Student: The target is the transcriptional coactivator p15 (PC4) C-terminal domain-containing protein from Desulfarculaceae.

Target sequence: MATDYDELTIHYEEDGEVVVEELDKVILQKGTWTSVLYRYRQIDRKTGEMGPPKAALRRYQKTHGMYRKRDSINLSEKSAALLVEKLNQWFELG

Starting nanobody, numbered sequentially along the chain: QLQLVESGGGLVQPGGSLRLSCEASGFTFSKYTMYWYRQAPGKQRELVAFIYSGGRTNYADSVKGRFTISRDNAKNTVYLQMNSLRPEDTAIYYCVTLVSWEGDHFLYWGKGTPVTVSS

Folding the sequences together gives this model.
């Protein structure tokens, strides 16, 4: 249960072992509905080693003073590249 | 009540060393992964290192070979030995653990201990 943006994380453990390691976090939209972009690594259960960096977009809703995860979208490198290209084009970003 | 209290920060010259400590209470320390994060002025908080309940460690690339995380379960304490310090290591260092609620995980932060690396 999180009451502050700094408490939000994509870190995840099972039985004391880290499964998802957060590398970076950017708050895209603040407020009752909060959007957070994460950069993370996920353990490869076959090898026991962390895989390559990935991205995820999560949306939270603050209810009764606490953030609850409502949506999570994982972005592949290919999907992220296309997303960046089109957003740059549509919004004429530098 | 869950508490994380950091200590050991201070002013040090480049190339120097510091050892940070974090005393934990309010949970079964030996069963939890412990983290060190830092926040430099004007920057976002970033992961520095973590140590699993079983003692296996992980480090950010920027500190590998210079910093060592360790734990003493009998004292409910996690340490960060910082060697070969550089001006870019200047930050507030936070002791952190992961808490669970309704299937989700959240970071629980200590108050932080400031480290300044300057000539």

Tutor: All structures and binding outcomes here are computer predictions from a model's assessment of the interface, not measurements.

Student: What does p.Gly103Val do in the binder's CDR3, where the glycine only grazes target Tyr12?

Tutor: Predicted affinity is about the same, so the starting design remains the running best. Valine also just brushes Tyr12, apparently finding little use for its extra bulk.

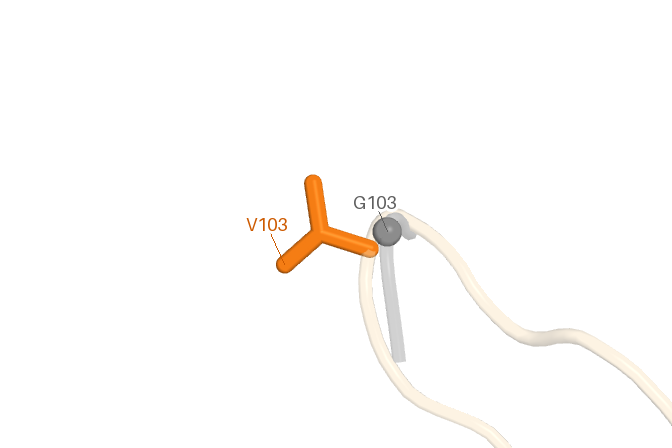
The p.Gly103Val site, with the old residue gray and the new orange; target residues, blue in other close-ups, are too distant to draw. Only one of the repeated predictions is pictured each time, with dashes for its possible hydrogen bonds; a bond that most other predictions lack is treated as absent in the text.

Student: Binder Leu107 in CDR3 rests on target Thr9 and makes a backbone-to-backbone hydrogen bond with target Glu7. What about p.Leu107Lys?

Tutor: Predicted affinity falls, and leucine stays. The model cannot place the lysine reliably, but a flexible, charged side chain may be a poor substitute for nonpolar packing.

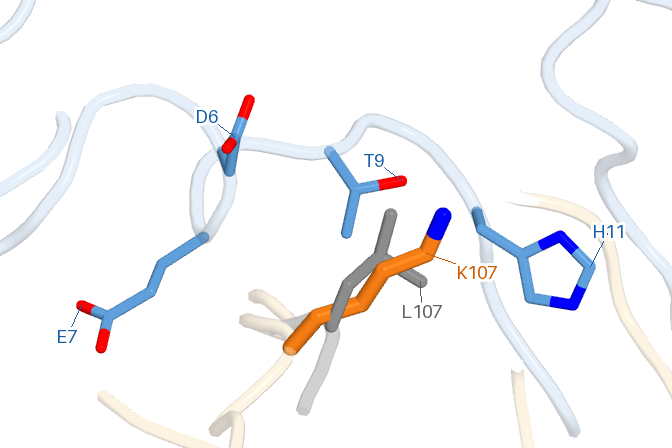
The p.Leu107Lys site with target Asp6, Glu7, Thr9 and His11.

Student: And p.Phe106Tyr next door, where the phenylalanine lies against target Met1 and Ala2?

Tutor: The modelled interface improves, making this the running best. Tyrosine keeps those contacts and reaches target Leu8, while binder Ser53 gains a hydrogen bond to the backbone of target Gly16. A snugger fit may explain the gain.

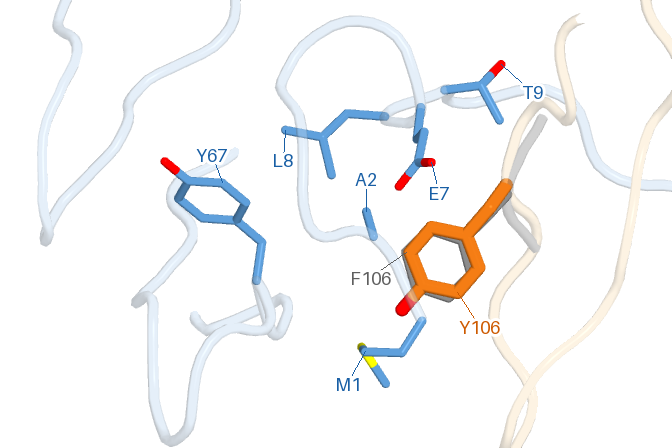
The p.Phe106Tyr site with target Met1, Ala2, Leu8 and their neighbours.

Student: On that background, how does p.Gly103Asp fare, replacing the glycine that skims target Tyr12?

Tutor: It scores level with the running best and is not kept. Aspartate hardly reaches Tyr12 either. Binder Trp101 gains contact with target Met66 and binder Tyr106 bonds to the backbone of target Tyr67, but binder His105 loses its hydrogen bond to target Glu13. These changes may cancel.

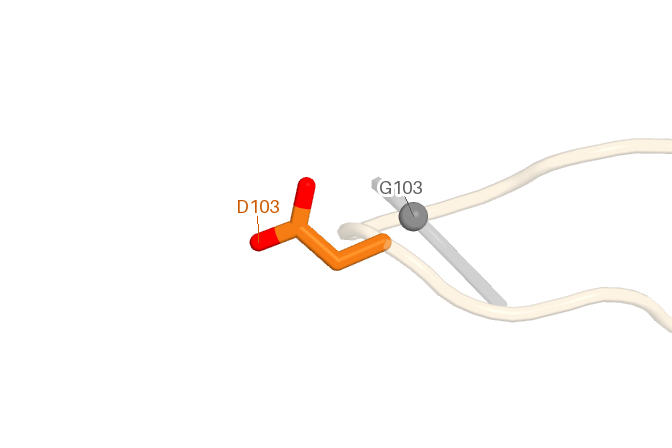
The p.Gly103Asp site, with no target residue near enough to draw.

Student: Binder Tyr106 now touches target Met1, Ala2 and Leu8. What happens with p.Tyr106Glu?

Tutor: Predicted affinity falls sharply, so tyrosine stays. The glutamate's position is uncertain, though a charge probably sits badly among these nonpolar residues.

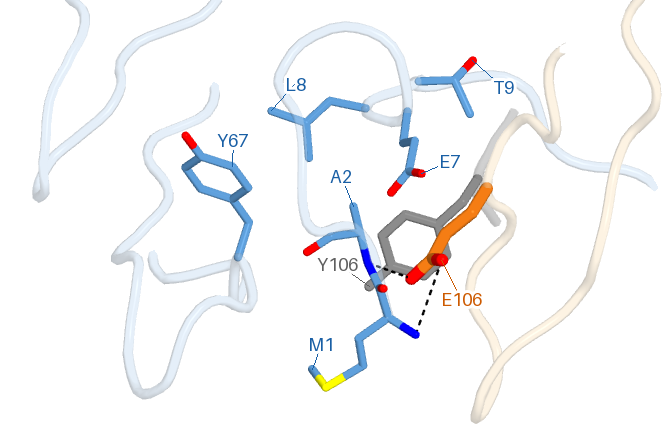
The p.Tyr106Glu site with target residues including Met1, Ala2 and Leu8.

Student: What about p.Asp104Gly in CDR3, where the aspartate forms a salt bridge with target Lys69?

Tutor: It is expected to reduce affinity and is dropped. No dependable placement emerges. Glycine has no side chain to offer Lys69 and may also loosen the loop.

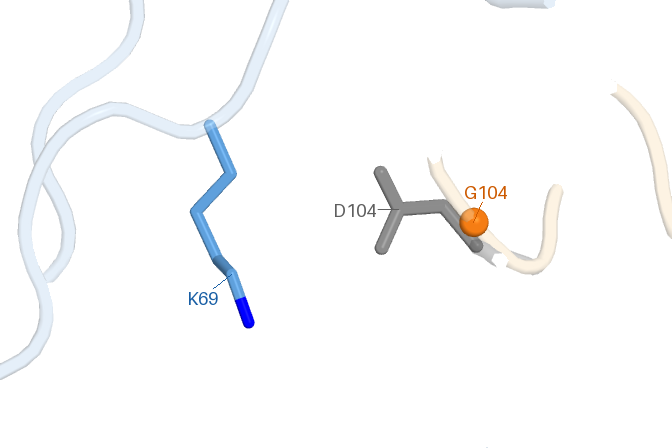
The p.Asp104Gly site beside target Lys69.

Student: In CDR2, binder Tyr52 contacts target Val18 and hydrogen-bonds to target Glu21. How does p.Tyr52Phe compare?

Tutor: It scores below the running best and is set aside. Phenylalanine lies against target Gly16, Glu17 and Val18 without the Glu21 bond, and binder His105 loses its bond to the backbone of target Glu13. Perhaps the rigid ring settles in a way that disturbs other contacts.

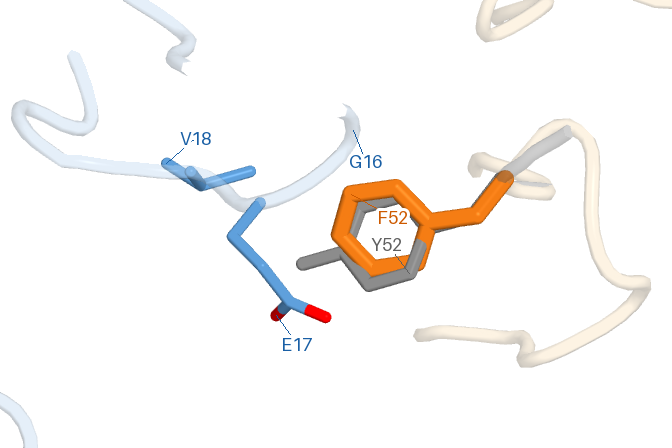
The p.Tyr52Phe site with target Gly16, Glu17 and Val18, the old binder overlaid on the new pose.

Student: What does p.Tyr106Asn do at the ring's contact with target Met1, Ala2 and Leu8?

Tutor: This variant is far less likely to bind, by the model, and is discarded. Its local geometry is unresolved, but small, polar asparagine probably cannot cover that patch as a ring does.

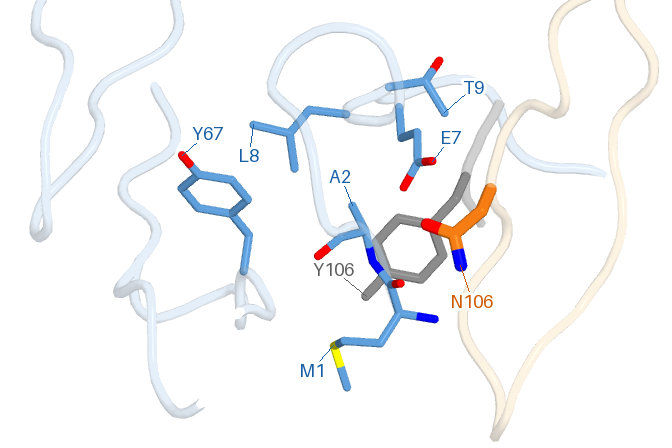
The p.Tyr106Asn site with target Met1, Ala2, Leu8 and nearby residues.

Student: And p.Tyr106Val, facing the same target residues?

Tutor: Predicted affinity falls, so tyrosine remains. Valine cannot be positioned with confidence either. It costs less than glutamate or asparagine, suggesting that nonpolar character helps but cannot replace a ring's reach.

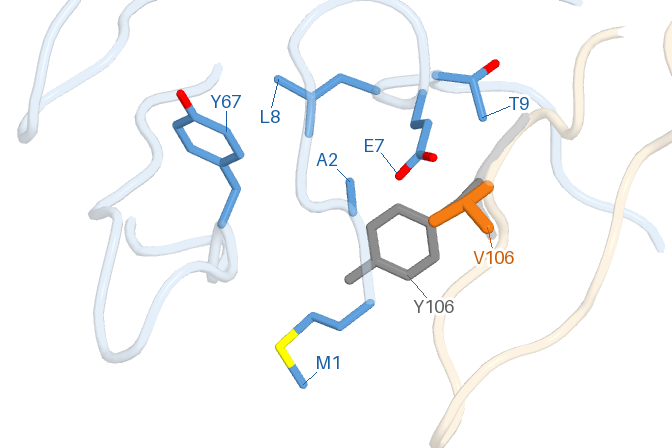
The p.Tyr106Val site with target residues including Met1, Ala2 and Leu8.

Student: Binder Tyr32 in CDR1 has no consistent contact with the target. What comes of p.Tyr32Lys?

Tutor: Predicted affinity rises, and this becomes the running best. Lysine forms a salt bridge with target Glu13, while binder Thr33 and Trp101 gain contacts with target Val18 and Met66, respectively. Giving an idle position a complementary charge is the likely benefit.

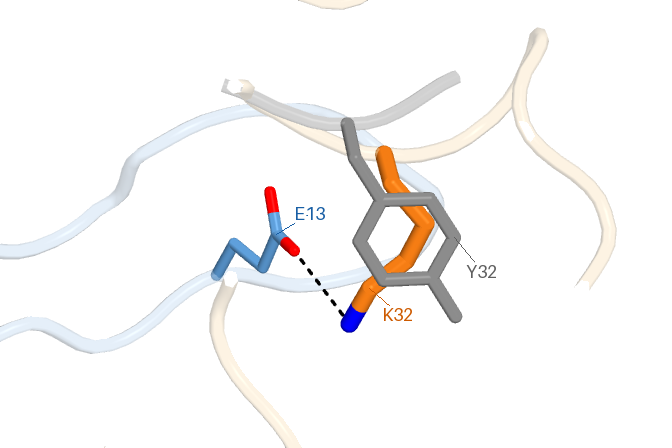
The p.Tyr32Lys site beside target Glu13.

Student: Binder Asp104 lies against target Lys69 and pairs with its charge. What about p.Asp104Arg?

Tutor: The modelled interface deteriorates badly, so aspartate stays. Arginine brings a positive charge near target Arg68, and repulsion probably unsettles the wider site. Binder Lys32, Tyr37 and Tyr106 lose their respective interactions with target Glu13, His11 and Leu8.

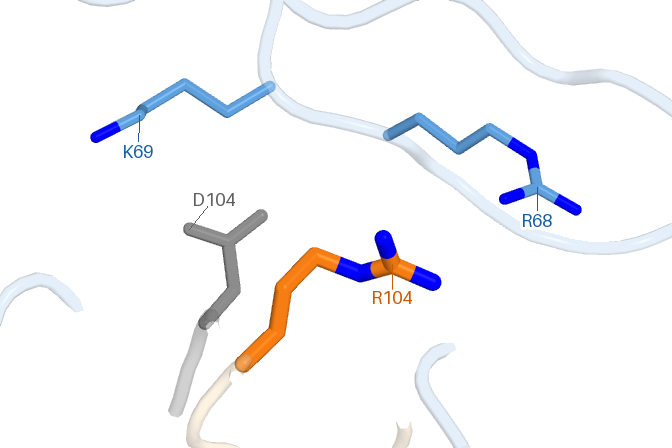
The p.Asp104Arg site with target Arg68 and Lys69.

Student: How about p.Phe50Leu in CDR2, where the ring leans on target Glu21?

Tutor: Predicted affinity holds steady, and the running best is unchanged. Leucine keeps the contact, and binder Asn58 gains a hydrogen bond to the same glutamate. A ring seems dispensable here.

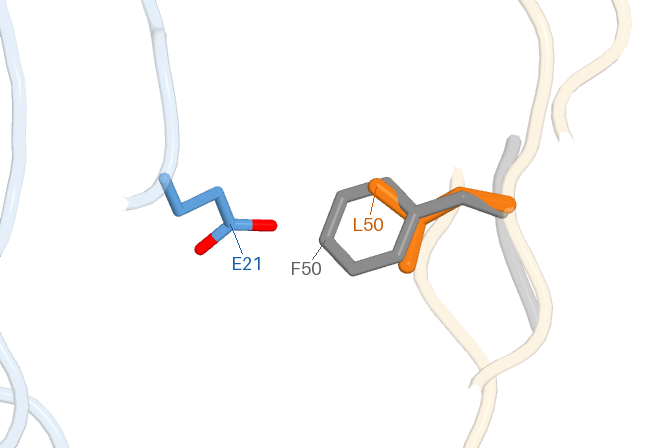
The p.Phe50Leu site beside target Glu21.

Student: Binder Tyr35 in CDR1 sits against target His11. What does p.Tyr35Phe do?

Tutor: It is expected to enhance affinity and is carried forward. Phenylalanine touches the same histidine, so the contacts do not explain the gain. Possibly the hydroxyl costs more to bury than it returns.

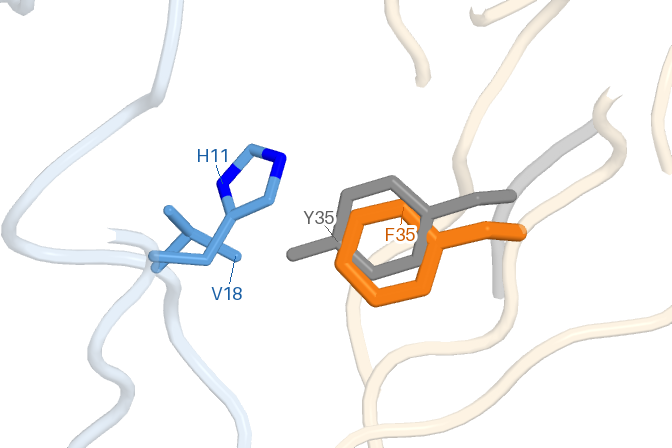
The p.Tyr35Phe site with target His11 and Val18.

Student: In CDR3, binder Trp101 spans target Met1, Met66 and Arg68. What follows from p.Trp101Pro?

Tutor: It scores far below the running best and is dropped. Proline scarcely reaches Met1, and the binder shifts. New contacts form with target Glu21, Glu22 and Leu23, but binder Lys32 loses its salt bridge and binder Thr33 loses hydrogen bonds to target Glu13 and Gly16. Proline probably both removes a broad packing surface and reshapes the loop.

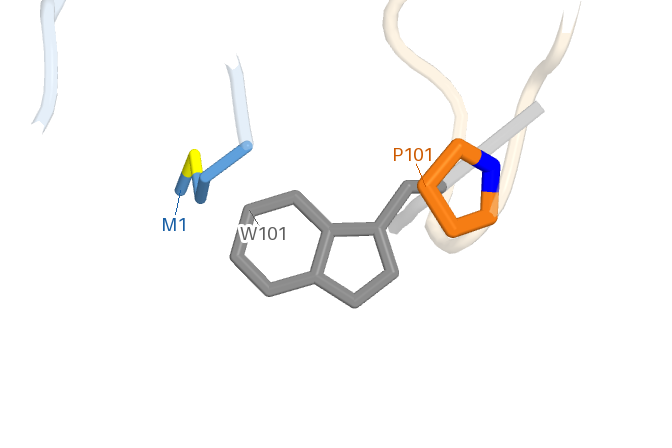
The p.Trp101Pro site with target Met1, the old binder overlaid on the new pose.

Student: In the running best, binder Tyr52 rests on target Glu17 and Val18. What about p.Tyr52Met?

Tutor: The modelled interface improves, and methionine joins the running best. Its partners are the same, so contacts alone give no explanation. Since phenylalanine lowers predicted affinity here, flexibility may matter more than simply removing the hydroxyl.

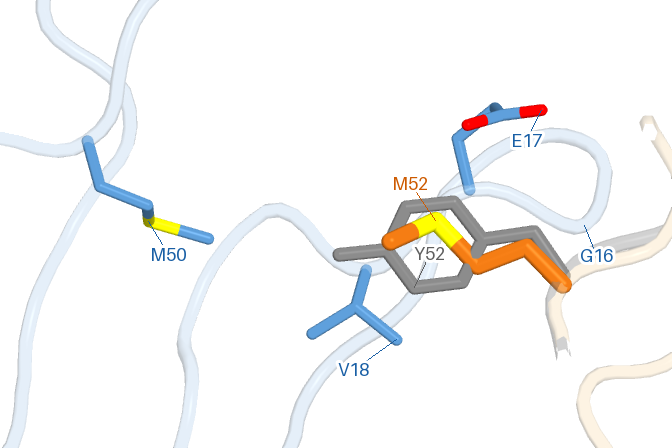
The p.Tyr52Met site with target Gly16, Glu17, Val18 and Met50.

Student: How does p.Asp104Gln fare, given the aspartate's salt bridge to target Lys69?

Tutor: Predicted affinity is essentially unchanged, and aspartate is retained. Glutamine hydrogen-bonds to the Lys69 backbone, and binder Tyr106 gains contact with target Met66. A neutral polar contact can apparently stand in for the charge pair.

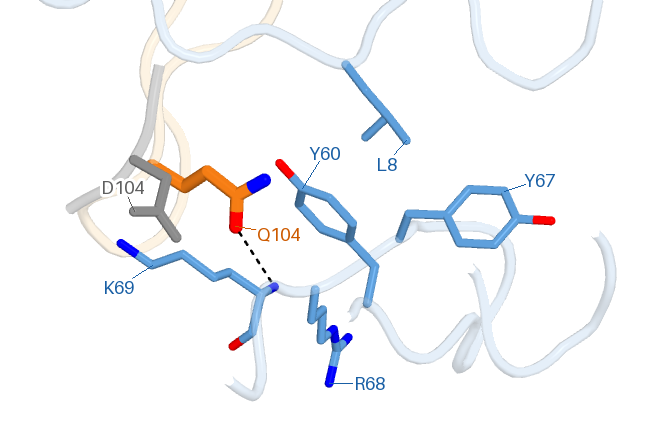
The p.Asp104Gln site with target residues including Tyr67, Arg68 and Lys69.

Student: Binder Tyr106 currently touches target Ala2 and Leu8. What does the reversal p.Tyr106Phe do?

Tutor: It scores about level with the running best, which keeps tyrosine. Phenylalanine now reaches both residues too, suggesting that in this background the ring matters and the hydroxyl adds little.

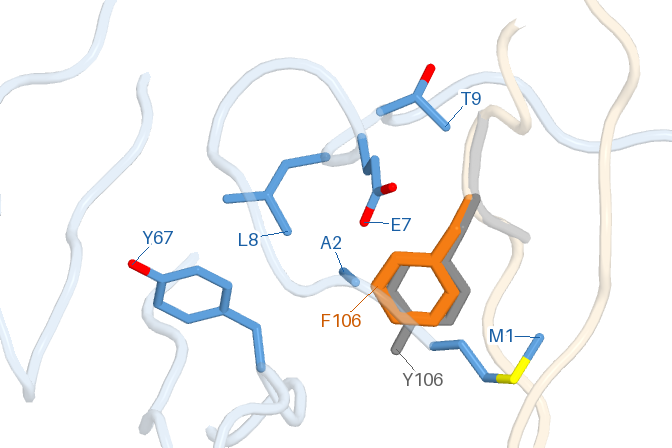
The p.Tyr106Phe site with target Ala2, Leu8 and their neighbours.

Student: Binder His105 in CDR3 lies on target Tyr12 and hydrogen-bonds to the backbone of target Glu13. What about p.His105Glu?

Tutor: Predicted affinity falls steeply, so histidine stays. Glutamate still touches Tyr12 but lacks the hydrogen bond, and its charge is probably unwelcome beside acidic Glu13.

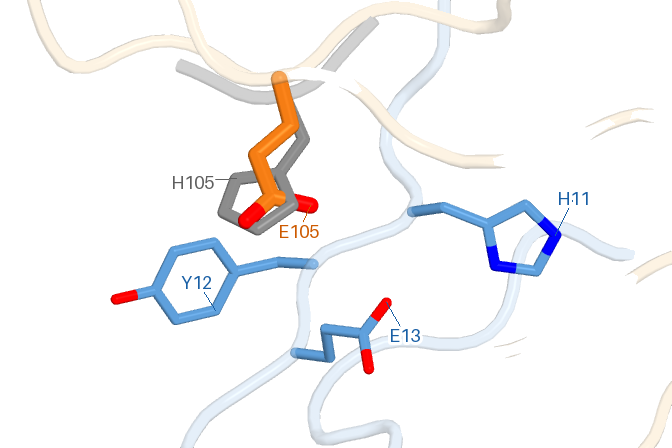
The p.His105Glu site with target His11, Tyr12 and Glu13.

Student: And p.Leu98Phe in CDR3, where the leucine nestles against target His11 and Glu13?

Tutor: This variant is much less likely to bind, by the model, and is not kept. Phenylalanine retains both contacts, and binder His105 also reaches target His11. However, binder Lys32 loses its salt bridge, and binder Thr33 loses its hold on target Gly16 and Val18. The larger ring may wedge CDR1 away.

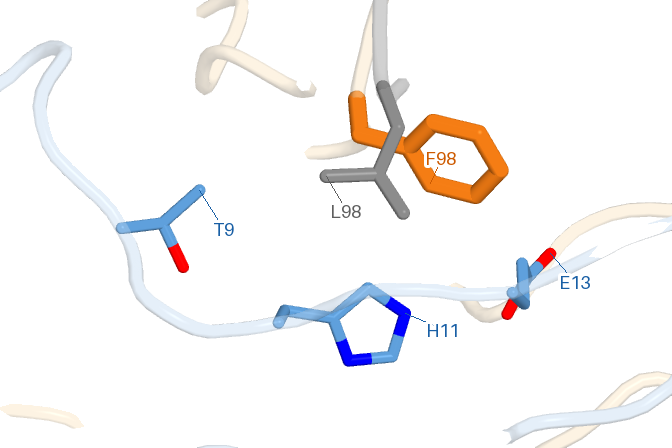
The p.Leu98Phe site with target Thr9, His11 and Glu13.

Student: Which design is best overall?

Tutor: The one combining p.Tyr32Lys, p.Tyr35Phe, p.Tyr52Met and p.Phe106Tyr. It scores far above the start, and its interface is predicted with confidence.

Its sequence: QLQLVESGGGLVQPGGSLRLSCEASGFTFSKKTMFWYRQAPGKQRELVAFIMSGGRTNYADSVKGRFTISRDNAKNTVYLQMNSLRPEDTAIYYCVTLVSWEGDHYLYWGKGTPVTVSS

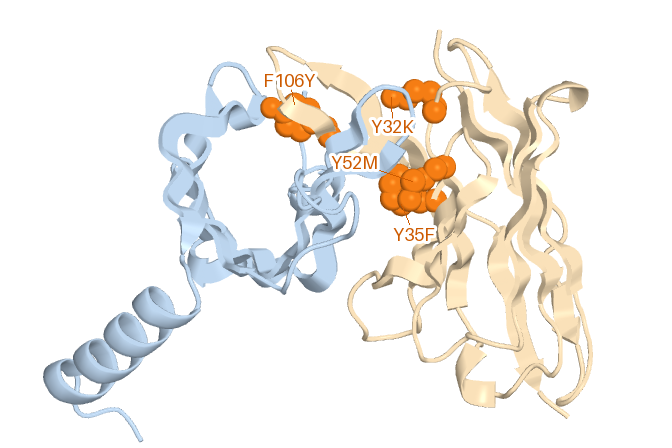
The whole final complex, with the target pale blue, the binder pale orange and side chains differing from the start as orange spheres.

Student: What does this target want from a binder?

Tutor: The predictions favor a close fit around target His11, Tyr12 and Glu13. On the binder, that means a positive charge at 32, phenylalanine at 35, a leucine-sized side chain at 98 and a hydrogen-bonding histidine at 105. Binder Thr33, Tyr37 and Ser53 add hydrogen bonds, and framework Arg45 and Trp109 hold target Asp6, though no variant tests these positions.

For packing, they favor a binder with an aromatic ring at 106, tryptophan at 101, leucine at 107 and flexible methionine at 52. Position 104 suits an acidic or neutral polar side chain facing target Lys69, while 50 and 103 tolerate the mutations tried.

They argue against giving the binder a positive charge near target Arg68 or a negative one at 105, and against extra bulk at 98, proline at 101, phenylalanine at 52, glycine at 104, lysine at 107 and losing the ring at 106.